# Substitutions in an antibody Fv against a HicA family toxin

The target is a bacterial addiction module toxin of the HicA family.

Target sequence: MAIDYSNLLGLTARKLITALEKDGFILQRQKGATRLFRHHDGRRVTMHVHKPGQTLKIGTLKEIIENEAQWEEDDLKRLKLLT

Starting Fv, numbered sequentially along each chain: VH: EVQLVQSGAEVKKPGSSVKVSCKASGYNVNDYIMHWVRQAPGQGLEWIGEISFKRGYTNYNQKFKDRATLTVDKSTSTAYMELSSLRSEDTAVYYCARMEKGGPLALALDIWGQGTLVTVSS VL: DIQMTQSPSSVSASVGDRVTITCKASQGINYYLAWYQQKPGKSPKLLIYATNNRASGVPSRFSDSGSGTDFTLTISSLQPEDFATYFCQQSYGFLITFGGGTKVEIK

Predicted complex (target, then binder):
Amino acid sequence: MAIDYSNLLGLTARKLITALEKDGFILQRQKGATRLFRHHDGRRVTMHVHKPGQTLKIGTLKEIIENEAQWEEDDLKRLKLLT
Amino acid sequence: EVQLVQSGAEVKKPGSSVKVSCKASGYNVNDYIMHWVRQAPGQGLEWIGEISFKRGYTNYNQKFKDRATLTVDKSTSTAYMELSSLRSEDTAVYYCARMEKGGPLALALDIWGQGTLVTVSS
Amino acid sequence: DIQMTQSPSSVSASVGDRVTITCKASQGINYYLAWYQQKPGKSPKLLIYATNNRASGVPSRFSDSGSGTDFTLTISSLQPEDFATYFCQQSYGFLITFGGGTKVEIK
Repeated sequence: MAIDYSNLLGLTARKLITALEKDGFILQRQKGATRLFRHHDGRRVTMHVHKPGQTLKIGTLKEIIENEAQWEEDDLKRLKLLT
Repeated sequence: EVQLVQSGAEVKKPGSSVKVSCKASGYNVNDYIMHWVRQAPGQGLEWIGEISFKRGYTNYNQKFKDRATLTVDKSTSTAYMELSSLRSEDTAVYYCARMEKGGPLALALDIWGQGTLVTVSS
Repeated sequence: DIQMTQSPSSVSASVGDRVTITCKASQGINYYLAWYQQKPGKSPKLLIYATNNRASGVPSRFSDSGSGTDFTLTISSLQPEDFATYFCQQSYGFLITFGGGTKVEIK
């Protein structure tokens, strides 16, 4: 099911990190602004975070959500990123 | 009812292999990671490795990675652990245990199989 | 590898006693710690997960505390059914490791 990213505009790095942790990702490395999260099922997410309140551009959101975290719409609802 | 039911006890000779099964029921196996843990008589718990039913991803304790093989059969909801080149020190009870991928129990082994005793003797 | 050092290896106690078991990680594991109870001939049973979260059906006399490297399991008033071996486990590292176990025995 295709994700409507118009509902994710303004999503902060803090909120995305909270969702990653709720989905079982563990912060494994932080070097400067770069954070690597790992999951016991083999998934990995890399984020570049300068401030927790920063928003993410839609291209970055799509890469993280679709390719790295591999979330679908139902996951986003469960993780409280969509209503 | 959530259950992990393992295959029965085995007696093996040194140099042979064993394959232990762990059949899951009562839940969606794609939402969980199966772990394998062993316990030698009178000893503590030793982690062997993990496998994702959904993704097929495996990760092994380095001690076992050349001898252990973890597999799953999604159609029967069954996980398998095979250990080759058996030695007497591999005598132990072998457990399967599940880990929830996300949610409130994440990163814990909430349900364990009953254990499978593997005895390696000449 | 993250080593989990558990102490004591055994404790003798009476019904009603307060029992404290410690685990120390060789490096920081944040809150990624779980506690298990194992009775002779049985599989381990999850007691506490992600530090401070009791598993369903676990009595309130079981609690834990700590973060980082130093963790404690407390049984506030030991009951006859609590005589067992207890293990801690970390899942922060992607090589999961357990503490050596603590056997709680009747005095």

All structures and binding effects described here are computed predictions, not measurements.

## Step 1. Heavy Tyr57

Heavy tyrosine 57, which lies against target His40, Asp41 and Gly42 from CDR-H2, is changed to histidine. Predicted binding is unchanged, and the starting design remains the running best. The smaller ring keeps Asp41 and Gly42 but loses His40, suggesting that this contact is dispensable.

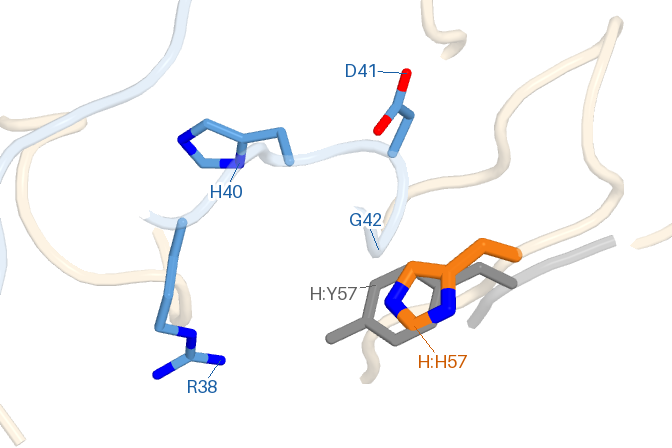
Heavy tyrosine 57 (gray) to histidine (orange), with target Arg38, His40, Asp41 and Gly42 in blue. Throughout, dashed lines are the polar contacts of just the one model drawn; the text goes by what most predictions agree on, which may be fewer bonds.

## Step 2. Light Phe94

Light phenylalanine 94 to tyrosine alters a CDR-L3 ring that covers target Ile26, Gln28, Arg38, His39 and His40. The substitution is predicted to be neutral and is not kept. Tyrosine packs only against Arg38, while the backbones of light Tyr92 and Gly93 gain hydrogen bonds to that residue, possibly offsetting the lost packing.

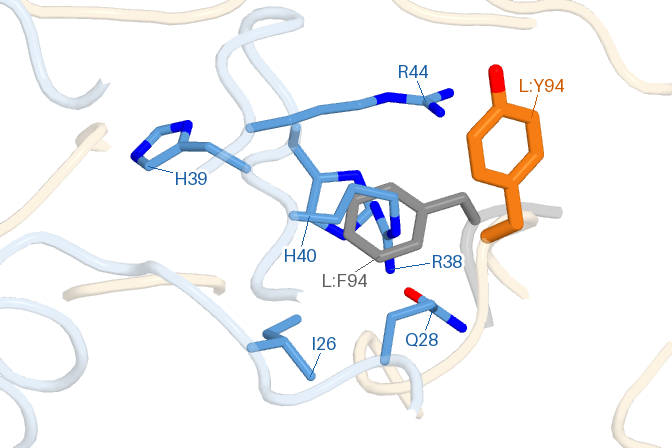
Light phenylalanine 94 to tyrosine, with target Ile26, Gln28, Arg38 and His40.

## Step 3. Heavy Arg55

Heavy arginine 55 in CDR-H2 becomes glutamine. The arginine forms a salt bridge with target Asp41 but also rests against the like-charged target Arg43. Predicted affinity holds level, so arginine stays. Glutamine still touches Asp41, and relief of repulsion may balance the missing salt bridge.

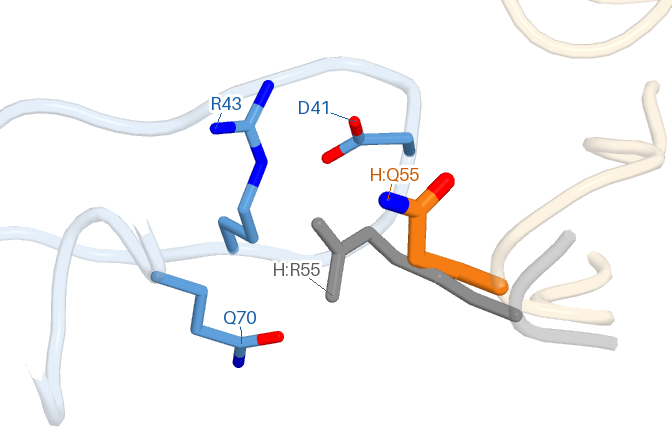
Heavy arginine 55 to glutamine, with target Asp41, Arg43 and Gln70.

## Step 4. Heavy Ile33 and Ser52

This step combines heavy isoleucine 33 to tyrosine in CDR-H1 with heavy serine 52 to asparagine in CDR-H2. Both original residues contact target Asp41, and the isoleucine also meets target His40. Predicted binding is greatly reduced, and the pair is dropped. The variant cannot be placed reliably on the target. Larger side chains may crowd this target loop, but neither can be blamed alone.

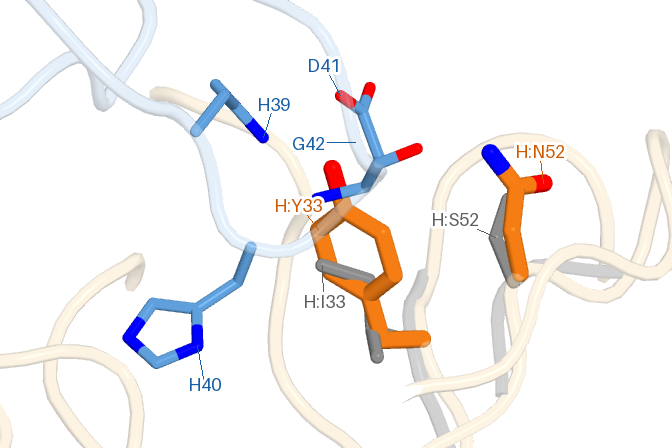
Heavy isoleucine 33 to tyrosine and serine 52 to asparagine, overlaid on the earlier pose near target His40 and Asp41.

## Step 5. Heavy Gly103 and light Ile96

Heavy glycine 103 to alanine accompanies light isoleucine 96 to leucine. The CDR-H3 glycine shares a backbone hydrogen bond with target Lys22, and the CDR-L3 isoleucine sits against target His40. The modelled interaction gets much weaker, so neither is retained. Alanine loses the bond and only grazes target Lys22 and Gly24, while leucine scarcely reaches His40. Either restricted backbone freedom or altered side-chain branching could be responsible.

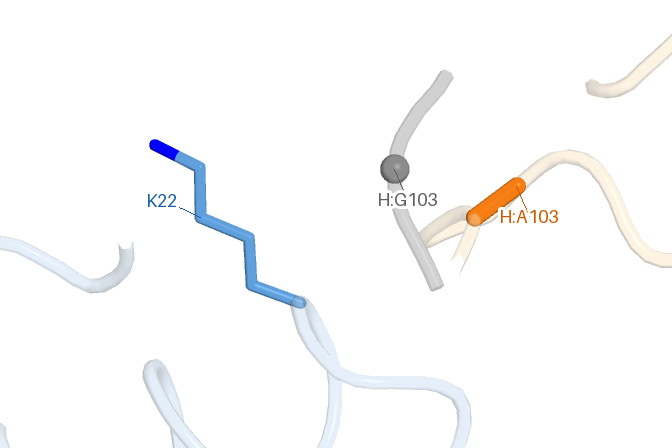
Heavy glycine 103 to alanine, with target Lys22.

## Step 6. Light Phe94 and Ile96

Light phenylalanine 94 becomes threonine, and light isoleucine 96 becomes histidine. Both original side chains touch target His40, with the ring extending across to target Ile26. By the model, the variant is far less likely to bind, and it is discarded. No dependable binding arrangement emerges, perhaps because two nonpolar contacts beside His40 turn polar at once.

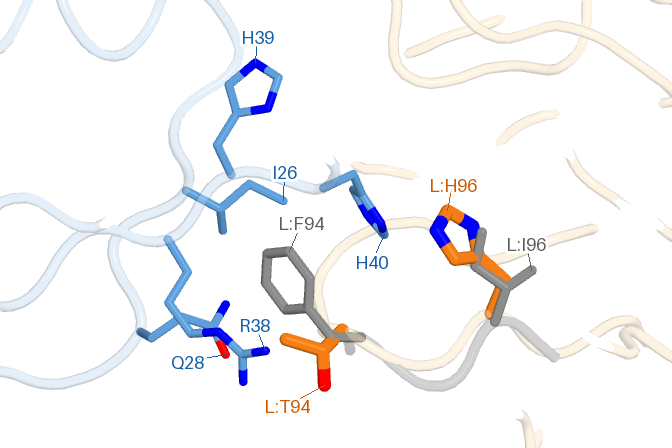
Light phenylalanine 94 to threonine and isoleucine 96 to histidine, overlaid on the earlier pose near target Ile26, Arg38 and His40.

## Step 7. Heavy Lys101 and light Tyr92

Heavy lysine 101 to leucine is paired with light tyrosine 92 to methionine. The CDR-H3 lysine contacts target His39, bonds to it through its backbone and lies near target Arg43. The CDR-L3 tyrosine touches target Ile26 and hydrogen-bonds to target Leu27 and Gln28.

Predicted binding is unchanged, and the running best stands. Backbone bonds to His39 and Gln28 survive. Leucine adds contact with target Asp41, while methionine gives up Ile26 and Leu27, so gains and losses may cancel.

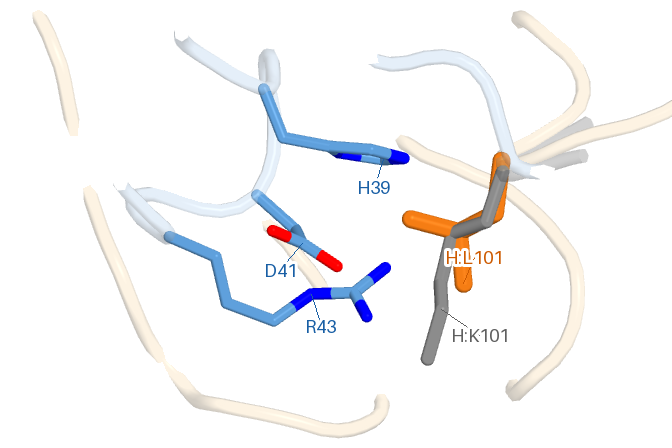
Heavy lysine 101 to leucine, with target His39, Asp41 and Arg43.

## Step 8. Heavy Arg55

Heavy arginine 55 to glutamate reverses the charge that pairs with target Asp41 beside target Arg43. Predicted affinity falls sharply, and arginine is retained. Glutamate sits against Asp41, and light Ser91 loses its backbone bond to target His40. Since glutamine is tolerated here, repulsion between carboxylates is a likelier cause than loss of the salt bridge alone.

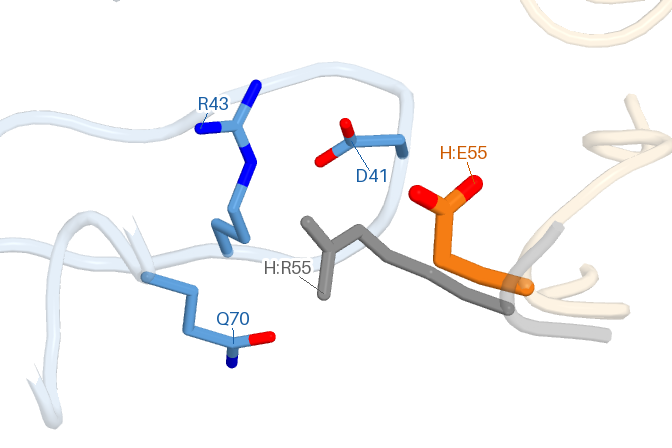
Heavy arginine 55 to glutamate, with target Asp41, Arg43 and Gln70.

## Step 9. Heavy Lys101 and Leu107

Heavy lysine 101 to serine and heavy leucine 107 to glycine shrink two CDR-H3 residues. The lysine engages target His39 near target Arg43, and the leucine rests on target Ile26. Predicted binding is improved, and this variant becomes the running best.

Serine keeps the backbone bond to His39 and adds a hydrogen bond to target Asp41, while glycine makes no lasting contact. A small hydroxyl group plausibly suits this site better than a positive charge near Arg43, although the two substitutions are not tested separately.

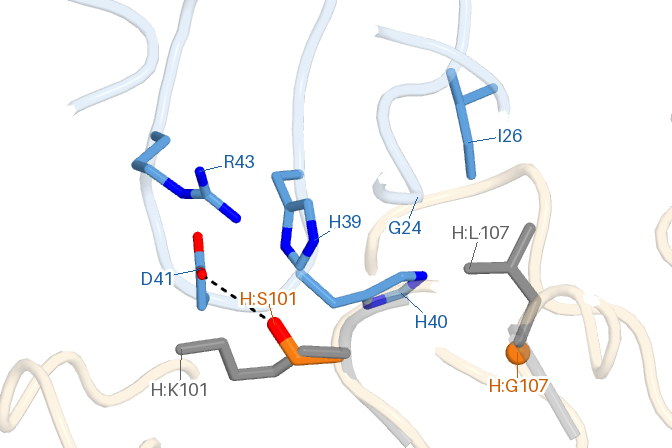
Heavy lysine 101 to serine and leucine 107 to glycine, with target Ile26, His39, Asp41 and Arg43.

## Step 10. Light Tyr92

Light tyrosine 92, which contacts target Ile26 and bonds to target Leu27 and Gln28, is changed to arginine. The modelled interaction is about as strong as before, so tyrosine stays. Arginine reproduces these contacts, probably because it also offers a nonpolar stretch and a hydrogen-bond donor. Elsewhere, heavy Tyr57 gains a bond to target Arg38, and heavy Ser101 loses its bond to target Asp41.

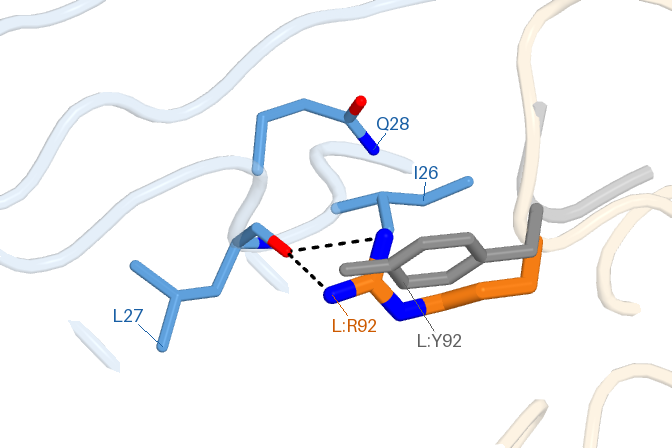
Light tyrosine 92 to arginine, with target Ile26, Leu27 and Gln28.

## Step 11. Heavy Ile33 and Ser101

Heavy isoleucine 33 to tyrosine is combined with heavy serine 101 to glutamate. The isoleucine abuts target His40 and Asp41, and the serine bonds to target His39 and Asp41. The pair is predicted to be strongly deleterious and is set aside. The model finds no trustworthy placement. Glutamate may repel Asp41, and tyrosine, also present in step 4, may be too bulky.

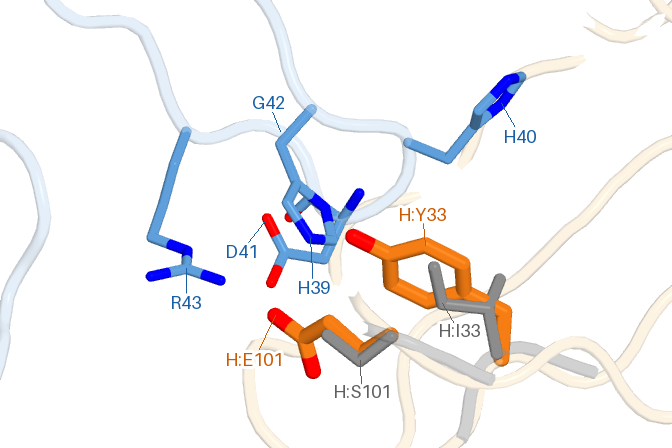
Heavy isoleucine 33 to tyrosine and serine 101 to glutamate, overlaid on the earlier pose near target His39, His40 and Asp41.

## Step 12. Heavy Glu50

Heavy glutamate 50 to asparagine replaces a CDR-H2 residue that touches and hydrogen-bonds to target His40. Predicted affinity rises, and the substitution joins the running best.

Asparagine bonds to the backbone of His40. Heavy Lys54 gains a salt bridge with target Asp75, heavy Tyr57 bonds to target Gln70, and heavy Arg55 moves its Gln70 bond to that residue's backbone. Heavy Ser52 and Arg55 lose packing against target Asp41. The shorter, neutral amide may let the whole loop settle more favorably.

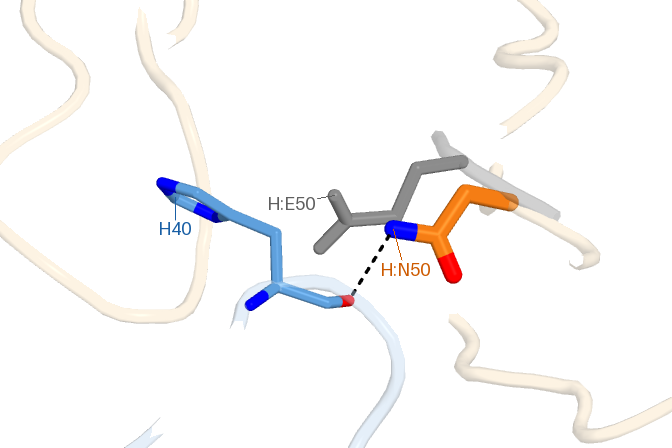
Heavy glutamate 50 to asparagine, with target His40.

## Step 13. Heavy Arg55 and light Tyr92

Heavy arginine 55 becomes asparagine, and light tyrosine 92 becomes aspartate. The arginine engages target Asp41, Arg43 and Gln70, while the tyrosine lines the target strand from Ile26 to Gln28. Predicted binding is greatly reduced, and neither change is kept. The bound arrangement is too uncertain to assign contacts. Longer replacements are tolerated at both positions in earlier designs, so lost reach may matter, as may the added negative charge.

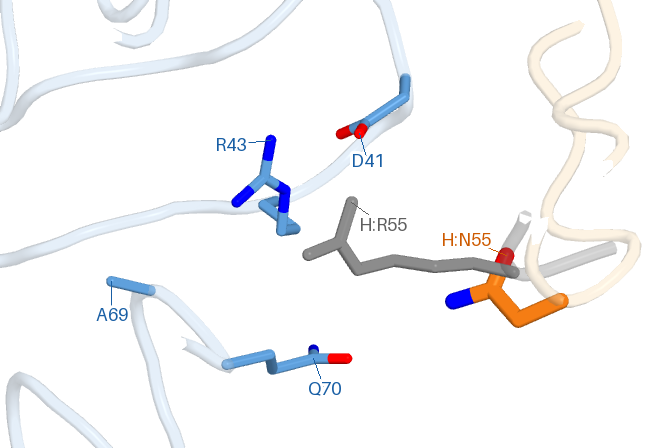
Heavy arginine 55 to asparagine, overlaid on the earlier pose near target Asp41, Arg43 and Gln70.

## Step 14. Light Ile96

Light isoleucine 96, which only brushes target His40 in the running best, is shortened to valine. The substitution is predicted to be neutral and is not adopted. Valine makes the same marginal contact, suggesting that the extra carbon contributes little.

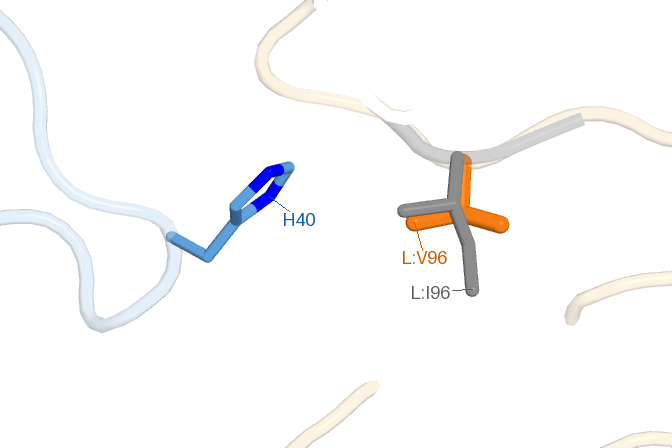
Light isoleucine 96 to valine, with target His40.

## Step 15. Heavy Gly102 and light Ser91

Heavy glycine 102 to asparagine comes with light serine 91 to glutamate. The CDR-H3 glycine skims target Lys22, Asp23 and Gly24, and the CDR-L3 serine bonds through its backbone to target His40. The modelled interaction gets far weaker, leaving the running best in place.

Asparagine meets Gly24, and glutamate touches and bonds to His40. However, heavy Asn50 and Ser101 lose their bonds to target His40 and His39, respectively. Heavy Arg55 switches its salt bridge from target Asp41 to Asp75, and heavy Lys54 approaches the like-charged target Arg78. One or both larger residues appear to displace the interface.

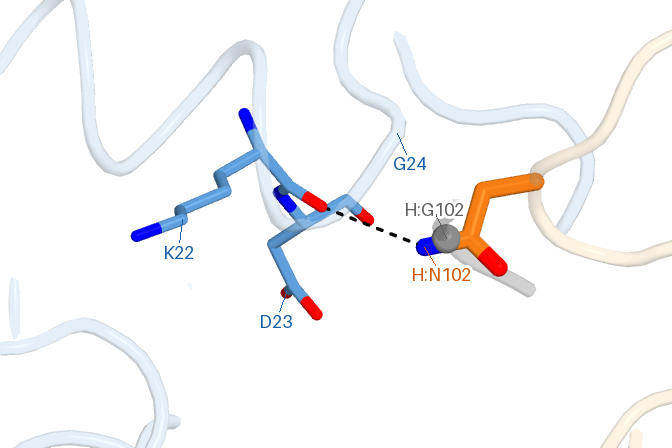
Heavy glycine 102 to asparagine, with target Lys22, Asp23 and Gly24.

## Overall best design and target preferences

The best design comes from step 12 and carries heavy Asn50, Ser101 and Gly107. Its predicted binding is greatly improved over the start, and its interface is modelled with confidence.

Final sequence: VH: EVQLVQSGAEVKKPGSSVKVSCKASGYNVNDYIMHWVRQAPGQGLEWIGNISFKRGYTNYNQKFKDRATLTVDKSTSTAYMELSSLRSEDTAVYYCARMESGGPLAGALDIWGQGTLVTVSS VL: DIQMTQSPSSVSASVGDRVTITCKASQGINYYLAWYQQKPGKSPKLLIYATNNRASGVPSRFSDSGSGTDFTLTISSLQPEDFATYFCQQSYGFLITFGGGTKVEIK

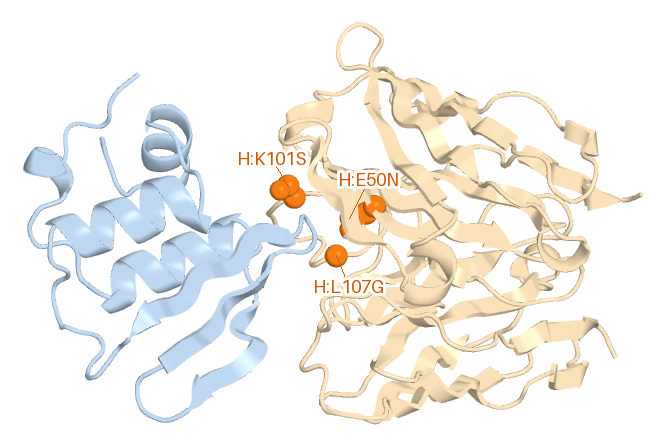
The final complex, with the target pale blue, the binder pale orange and side chains that differ from the start as orange spheres.

The predictions favor a binder centered on target His39, His40 and Asp41. Nonpolar heavy Ile33, heavy Met99 and light Phe94 surround His40, while compact, uncharged heavy Asn50, heavy Asn59, heavy Ser101 and light Ser91 supply hydrogen bonds to this segment. On one flank, light Tyr32 and Tyr92 cover target Ile26, and arginine can also serve at light 92. On the other, basic heavy Lys54 and Arg55 pair with target Asp75 and Asp41, and heavy Tyr57 bonds to target Gln70.

The clearest feature to avoid is a negative charge at heavy 55, beside target Asp41. With less certainty, because the evidence comes from paired substitutions, the predictions also disfavor bulk at heavy 33, replacement of heavy Gly102 or Gly103, polar replacements at both light 94 and 96, and acidic residues at heavy 101, light 91 or light 92.